Target, a rhodanese domain-containing protein from Gammaproteobacteria: MSNFKNISVEEAKELLRADNYLIDIRDKESFSISHVEGALNLSDENIDDFIKNSKKNRPTIIYCYKGISSQKLAHYLSTQGFENAYSVDGGFENWKE

Starting antibody Fv: VH: QVQLVESGGGLVQPGGSLRLSCAASGFTFDPYEESWVRQAPGKGLEWVSAINIFGGNTYYADSVKGRFTISRDNSKNTLYLQMNSLRAEDTAVYYCAREERLRILFFRPHVWGQGTLVTVSS VL: QSALTQPASVSGSPGQSITISCTGTSSDVGYGDYVSWYQQHPGKAPKLMIYGVSKRLSGVSNRFSGSKSGNTASLTISGLQAGDEADYYCSSNPYDSVDYVFGTGTKVEIK

Structure prediction before any mutation:
């Protein structure tokens, strides 16, 4: 059964203390202005390479602006064999608070 | 190939209620959003409501909040719109629309039903 | 959540090119690459033509092209044909929003 988990910013920060992928799916301009340290900016142009080359058992934390689109990607990754995909509630807007 | 068929439209008095249905067939399971978009006679398109299929979260335009309720029965693959306290301004063709994944990160309403007419008139 | 601004109508002769504008704000049209264009013939449901500002849906003629600059998106129809006579709507739902914002609609007339 493919599934993902919604997590708070606080829970996301805790997961970042260990091995992880941190994914920012906001547009390039927003990412270049400000982003969470260590985040990889993914778009439809490079997401296939990420999926192909990633360790599927590694926790993958995904955020967007407000936490809606990150759920769609987190679910998609879980269908692609990612064992621990997470969407951050409230996205970057909640993270930077 | 997905088909969407709306039903439940009709003539109703102001203050009355109607329940719209949108039956989907040919569905392949993907996480997506389903929505209602309406079009008053001779007017443009107006987004009304959406439901996040995998999370059950619901969203409404300000013009319908508190009066309309969107819901889904996953076992019947059917989307609903309960419309209460109807006003003349709600007169429109109501379309259901389903997001399709156009790319891994890109979803847009791509599949639309034929529409069902709701007329609110004395 | 104001509607995106489009001209009420645009007309052209067969074979000509026309451009339909769609003006919003930095928080919708100006934000990211999430502008779409829909064609609607009378009595029919809208049909998605262009997504991601400029990407044509499979089966859509290359006579249809999209672009944007700042807070204004544009749909250009080249080689106008009778079948292009329809209403055209832009839409934007910023990358991370469920609130679709449609344009006011543009009627394309062939003279």
């Amino acid at each position: 059964m493919s599934n993902f988990k919604n997590i708070s910013v606080e829970e996301a920060k805790e997961l970042l203390r260990a091995d992880n992928y941190l994914i920012d799916i906001r547009d390039k301009e927003s990412f270049s202005i400000s982003h969470v340290e260590g985040a990889l900016n993914l778009s439809d142009e490079n997401i296939d390479d990420f999926i192909k080359n990633s360790k599927k058992n590694r926790p993958t934390i995904i955020y967007c602006y407000k936490g809606i689109s990150s759920q769609k990607l987190a679910h998609y990754l879980s269908t692609q064999g990612f064992e621990n995909a997470y969407s951050v509630d409230g996205g970057f807007e909640n993270w930077k608070e | 190939q997905v088909q969407l068929v709306e039903s439940g439209g009709g003539l109703v008095q102001p203050g009355g209620s109607l329940r719209l249905s949108c039956a989907a067939s040919g569905f392949t399971f993907d996480p997506y959003e389903e929505s209602w978009v309406r079009q008053a006679p001779g007017k443009g398109l107006e987004w009304v409501s959406a439901i996040n299929i995998f999370g059950g979260n619901t969203y409404y335009a300000d013009s319908v909040k508190g009066r309309f309720t969107i819901s889904r029965d996953n076992s019947k693959n059917t989307l609903y719109l309960q419309m209460n306290s109807l006003r003349a301004e709600d007169t429109a063709v109501y379309y259901c629309a389903r997001e399709e994944r156009l790319r891994i990160l890109f979803f847009r309403p791509h599949v639309w039903g034929q529409g069902t007419l709701v007329t609110v008139s004395s | 959540q104001s509607a995106l601004t489009q001209p009420a109508s645009v007309s052209g002769s067969p074979g000509q090119s026309i451009t339909i504008s769609c003006t919003g704000t930095s928080s919708d049209v100006g934000y990211g690459d999430y502008v779409s264009w829909y064609q609607q013939h009378p009595g029919k449901a809208p049909k998605l033509m262009i997504y991601g500002v400029s990407k044509r849906l499979s089966g859509v003629s290359n006579r249809f092209s999209g672009s944007k600059s700042g807070n204004t998106a544009s749909l250009t129809i080249s080689g106008l044909q009778a079948g292009d006579e329809a209403d055209y709507y832009c839409s934007s739902n910023p990358y991370d929003s469920v609130d679709y914002v449609f344009g006011t609609g543009t009627k394309v007339e062939i003279k």

Binder residues carry H: (heavy chain) or L: (light chain), and target residues have no prefix. Numbering is sequential along each chain rather than by an antibody scheme. All structures and changes in binding are predicted, not measured.

The site centres on the target helix spanning I68 to Y76, the loop before it around Y65, and a neighbouring patch around D44. At the start, CDR-H3 reaches from that patch to the helix, CDR-H1 and CDR-H2 meet the helix, and the light chain covers the loop.

## Round 1: H:R103Y/L:Y95P/L:D96S

With H:R103Y/L:Y95P/L:D96S, binding is predicted to be severely compromised. Beforehand, H:R103 rests against D44, L:Y95 grazes I25, and L:D96 hydrogen-bonds to the backbone from Y65 to S69. The variant cannot be placed reliably. Serine may poorly replace a carboxylate among backbone amides, and proline may distort CDR-L3, but the three effects cannot be separated.

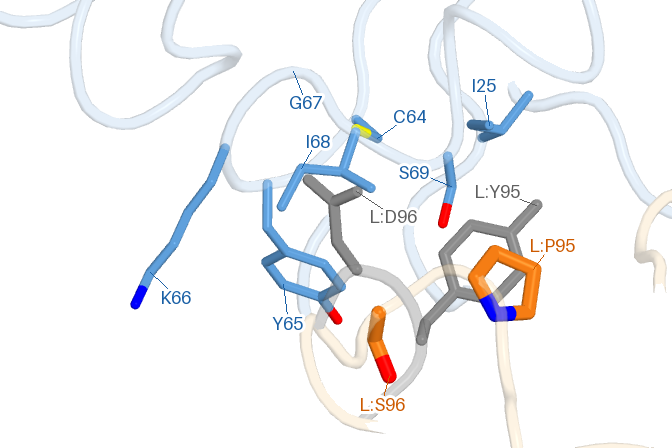
L:D96S and L:Y95P beside I25 and C64 to S69, with old side chains gray, new ones orange and target residues blue. Throughout, dashed lines are the polar contacts of just the one model drawn; only those that persist from model to model count as bonds in the text.

## Round 2: H:F107N

For predicted binding, H:F107N is detrimental. This CDR-H3 phenylalanine lies against K72, and the variant has no dependable bound model. A small polar amide probably cannot cover the lysine's hydrocarbon stem as the ring does.

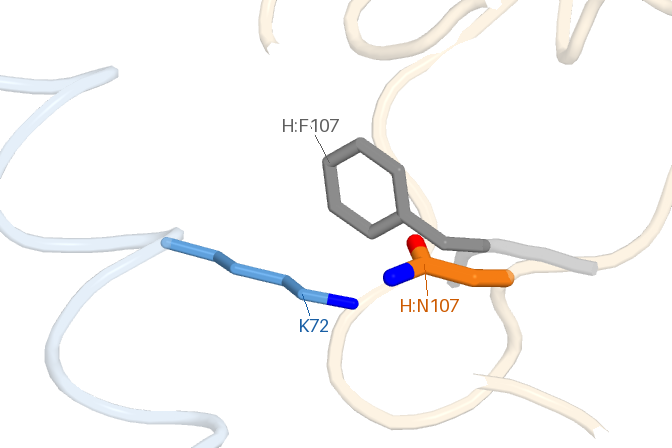
H:F107N beside K72.

## Round 3: H:L105Y

Computed binding for H:L105Y shows a loss relative to the running best. The CDR-H3 leucine sits among I25, S43, D44 and L73, with a backbone hydrogen bond to D44. The variant's placement is uncertain, but tyrosine may be too bulky for this partly hydrophobic recess.

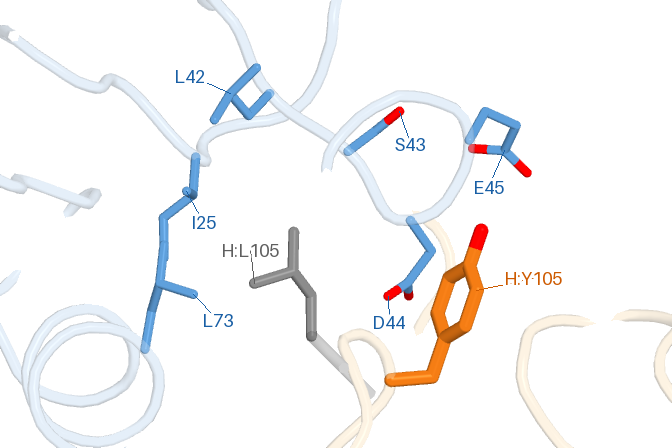
H:L105Y laid onto the earlier pose, near I25, D44 and L73.

## Round 4: H:L105A

H:L105A is expected to leave the binder far less able to bind. Again no trustworthy pose emerges. Alanine presumably falls short of I25 and L73, which together with the tyrosine result suggests a space suited to leucine's size.

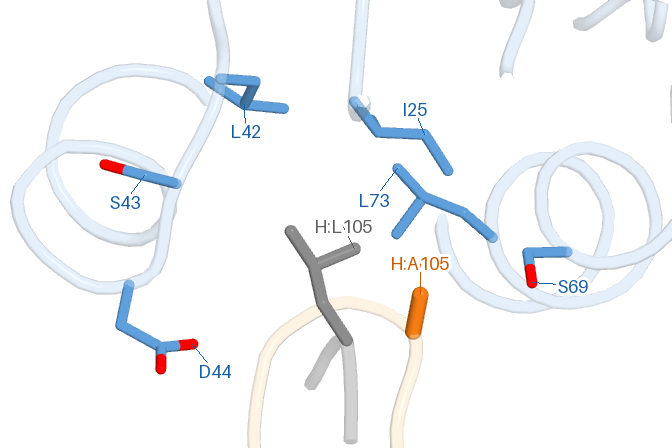
H:L105A near I25, S43, D44 and L73.

## Round 5: H:L102I/L:G30R/L:Y34K

Engineered into the running best, H:L102I/L:G30R/L:Y34K tightens predicted binding, and all three substitutions are carried forward. None of the old residues has a stable target contact. In CDR-L1, L:K34 now forms a salt bridge with D27 and a hydrogen bond to Y65, while L:R30 brushes E29. L:Y31 moves from Y65 to E29, and H:I102 in CDR-H3 stays unengaged. Positive charge facing the acidic D27 and E29 plausibly helps, though no substitution is tested alone.

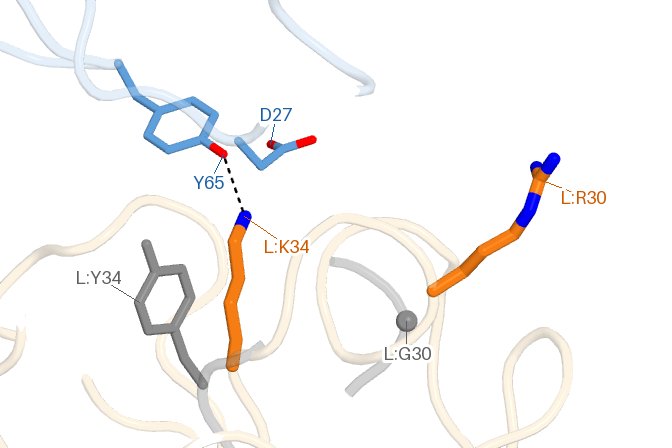
L:Y34K and L:G30R with D27 and Y65.

## Round 6: H:I104V

With H:I104V in CDR-H3, binding is expected to be compromised. Both residues lie against I47 and Y76 and hydrogen-bond to D44 through their backbone, so the contacts do not explain the loss. Valine, one carbon smaller, may fill this hydrophobic space less completely.

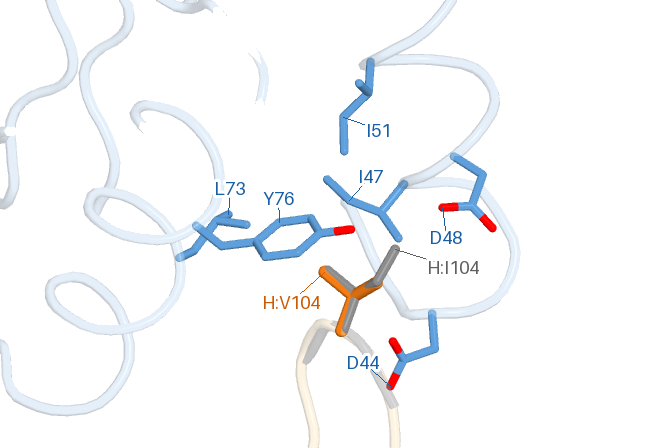
H:I104V among D44, I47 and Y76.

## Round 7: H:F107Q

For modelled binding, H:F107Q is strongly detrimental. Glutamine only skims K72, where phenylalanine lies against it. L:Y31 also leaves E29, although L:D96 gains contacts from K66 to I68. As with asparagine, a polar amide seems a poor replacement for the ring.

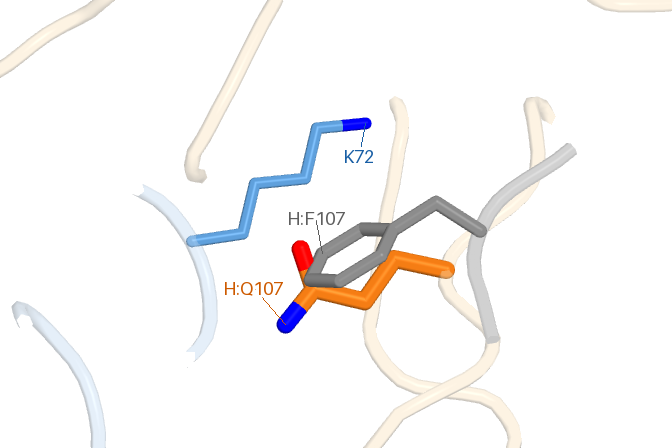
H:F107Q beside K72.

## Round 8: H:E99Q

Predicted binding for H:E99Q shows a large loss relative to the running best. This CDR-H3 glutamate forms a salt bridge with K72, and the variant finds no reliable pose. Glutamine has nearly the same shape but is neutral, which points to the charge as the important feature.

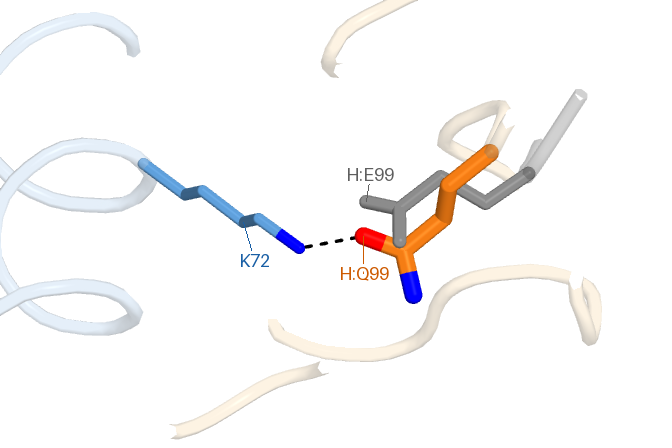
H:E99Q beside K72.

## Round 9: H:L105M/L:Y31Q/L:S97A

H:L105M/L:Y31Q/L:S97A is predicted to leave the binder less able to bind. Methionine keeps leucine's contacts and also reaches L42 and I47. L:Q31 trades packing against E29 for glancing contact with D27, S30 and Y65, and L:A97 in CDR-L3 loses serine's faint touch on I68. The cause is not isolated, but wider contact at one position does not ensure a better design.

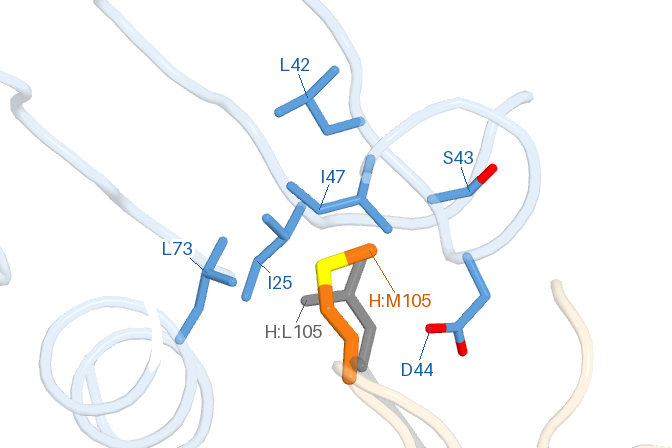
H:L105M among I25, L42, I47 and L73.

## Round 10: H:F106H

Introduced into the running best, H:F106H loosens computed binding. Either ring at this CDR-H3 position only grazes D44, but the adjacent H:L105 loses its packing there. Phenylalanine may therefore act indirectly, by supporting the loop's shape.

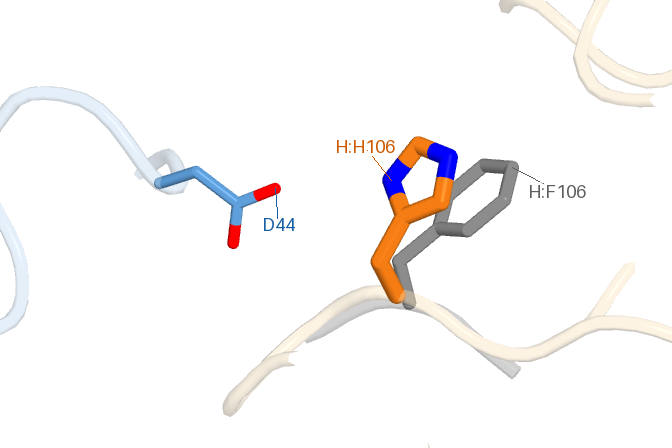
H:F106H beside D44.

## Round 11: H:R101Q

With H:R101Q, binding is predicted to be badly compromised. Arginine lies against Y76, whereas glutamine holds no lasting contact. H:I104 also loses its backbone hydrogen bond to D44, and new L:D96 contacts with G67 and I68 do not compensate. A long cationic side chain suits an aromatic ring and may help seat CDR-H3.

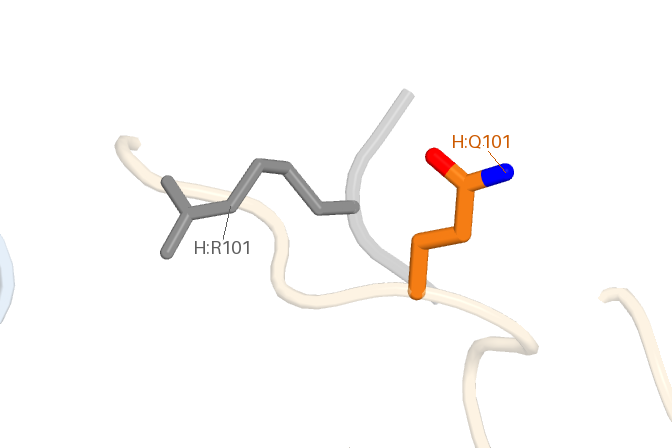
H:R101Q with the old binder laid onto the new pose and no target residue close enough to draw.

## Round 12: H:G55D

For predicted binding, H:G55D is highly beneficial, and it joins the running best. The CDR-H2 glycine has no stable target contact, while aspartate hydrogen-bonds to Q71. The carboxylate is a good acceptor for glutamine's amide, and probably adds an anchor on the helix without disturbing the others.

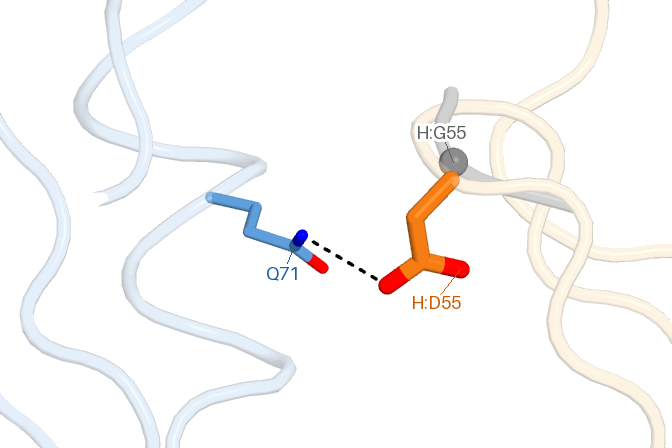
H:G55D beside Q71.

## Round 13: L:Y95V

Modelled binding for L:Y95V shows a large loss relative to the running best. By now this CDR-L3 tyrosine lies against Y65 and K66, and valine keeps only Y65. CDR-L1 also loses contact with E29 and I33, although L:D96 gains contacts from C64 to K66. The large ring may help position both light-chain loops.

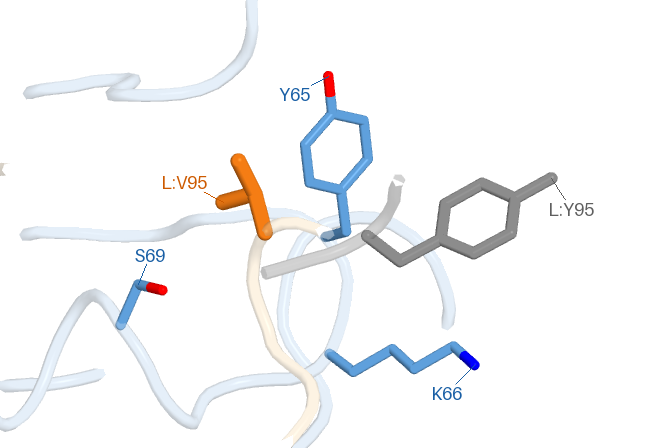
L:Y95V near Y65, K66 and S69.

## Round 14: H:P31D/H:I104V/H:F106L

H:P31D/H:I104V/H:F106L is expected to leave the binder much less able to bind. In CDR-H1, neither H:P31 nor H:D31 engages the target at this stage. H:V104 keeps isoleucine's contacts, and H:L106 loses the light touch on D44. Elsewhere, H:E33 packing against K72 disappears, as do CDR-L1 hydrogen bonds to E29 and Y65. H:I104V is unfavorable alone, and the other substitutions may add to that by altering loop shape.

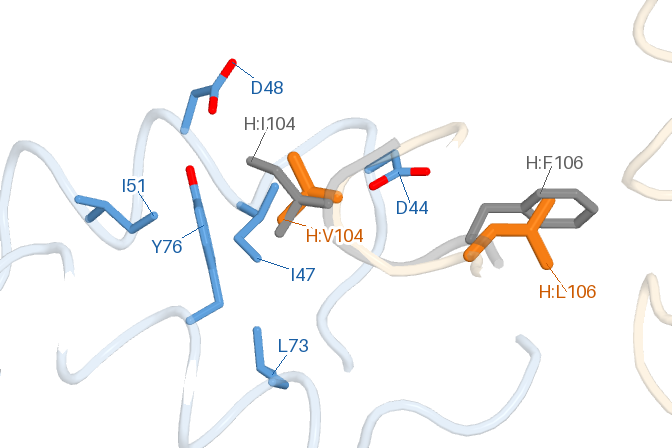
H:I104V and H:F106L near D44, I47 and Y76.

## Round 15: H:P31D/H:E33H/H:I104V

Built into the running best, H:P31D/H:E33H/H:I104V greatly loosens predicted binding. H:D31 just reaches H75, while H:H33 loses glutamate's salt bridge and packing with K72. The pose shifts: the backbones of H:V104 and H:L105 leave D44 for K72 and S69 respectively, and H:R103 displaces H:R101 at Y76 while pairing with D48. The lost charge may contribute, but the shift cannot be assigned to one substitution.

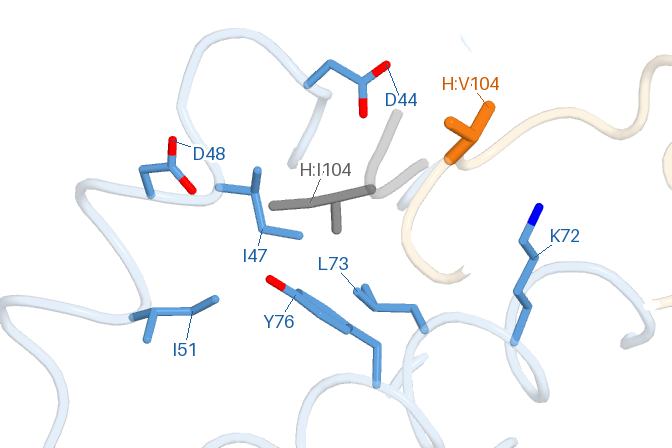
H:I104V with D44, I47, K72 and Y76.

## Round 16: H:I104V/H:H110G/L:V98L

With H:I104V/H:H110G/L:V98L, binding is expected to be severely compromised. H:V104 retains its partners, L:L98 in CDR-L3 still meets I68, and H:G110, like the histidine, has no stable contact. These local contacts do not explain the result. The light chain does lose hydrogen bonds to E29 and Y65, along with L:Y95 packing against Y65, perhaps because glycine loosens CDR-H3 or leucine nudges CDR-L3.

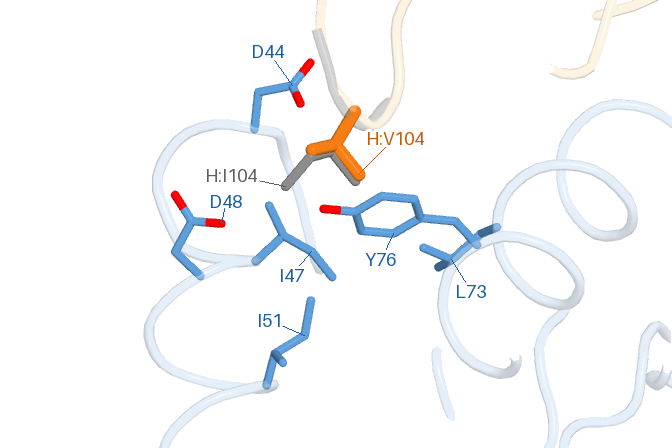
H:I104V near D44, I47 and Y76.

## Round 17: H:E33H

For computed binding, H:E33H alone is strongly detrimental. Glutamate's packing and salt bridge with K72 give way to marginal contact with I68 and K72, and L:G32 loses its backbone hydrogen bond to E29. Histidine is mostly uncharged, so K72 appears to need an acid here even with H:E99 present.

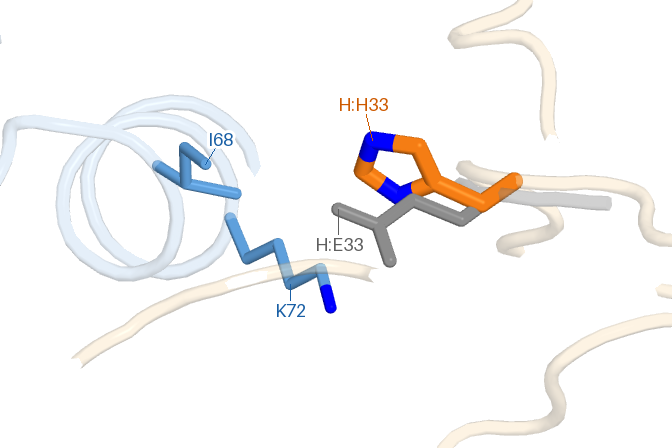
H:E33H beside I68 and K72.

## Final design

The overall best carries H:G55D/H:L102I/L:G30R/L:Y34K, from rounds 5 and 12. It is predicted to bind far better than the start, with a confidently modelled interface.

Final sequence: VH: QVQLVESGGGLVQPGGSLRLSCAASGFTFDPYEESWVRQAPGKGLEWVSAINIFDGNTYYADSVKGRFTISRDNSKNTLYLQMNSLRAEDTAVYYCAREERIRILFFRPHVWGQGTLVTVSS VL: QSALTQPASVSGSPGQSITISCTGTSSDVRYGDKVSWYQQHPGKAPKLMIYGVSKRLSGVSNRFSGSKSGNTASLTISGLQAGDEADYYCSSNPYDSVDYVFGTGTKVEIK

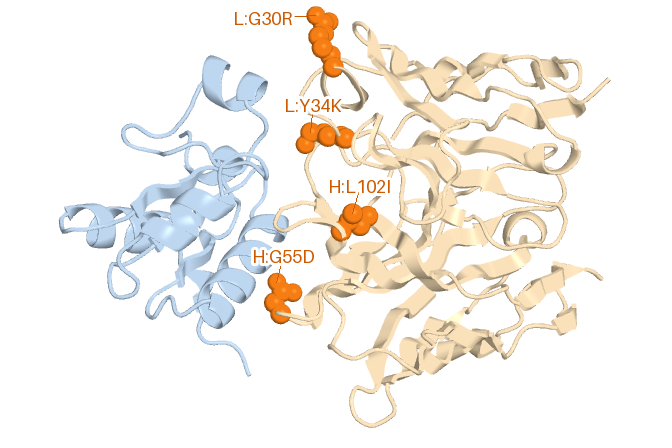
The final complex, with the target pale blue, the binder pale orange and side chains that differ from the start as orange spheres.

## What this target wants

On the central helix, the predictions favor acids at H:E33 and H:E99 for the charge of K72, with the H:F107 ring against its side chain. They also favor a hydrogen-bond acceptor for Q71 at H:D55, and arginine at H:R101 against Y76.

Near D44, they favor well-fitted aliphatic side chains at H:I104 and H:L105, whose backbones bond to that aspartate, with phenylalanine kept at H:F106. On the light chain, they favor an aromatic L:Y95 against Y65 and K66. Basic residues at L:R30 and L:K34 may also help, though they are tested only in combination, and the final model shows L:K34 on Y65 without the D27 salt bridge.

The predictions argue against neutralizing the partners of K72, replacing H:F107 or H:R101 with an amide, shrinking H:I104 or L:Y95, and making H:L105 much smaller or larger.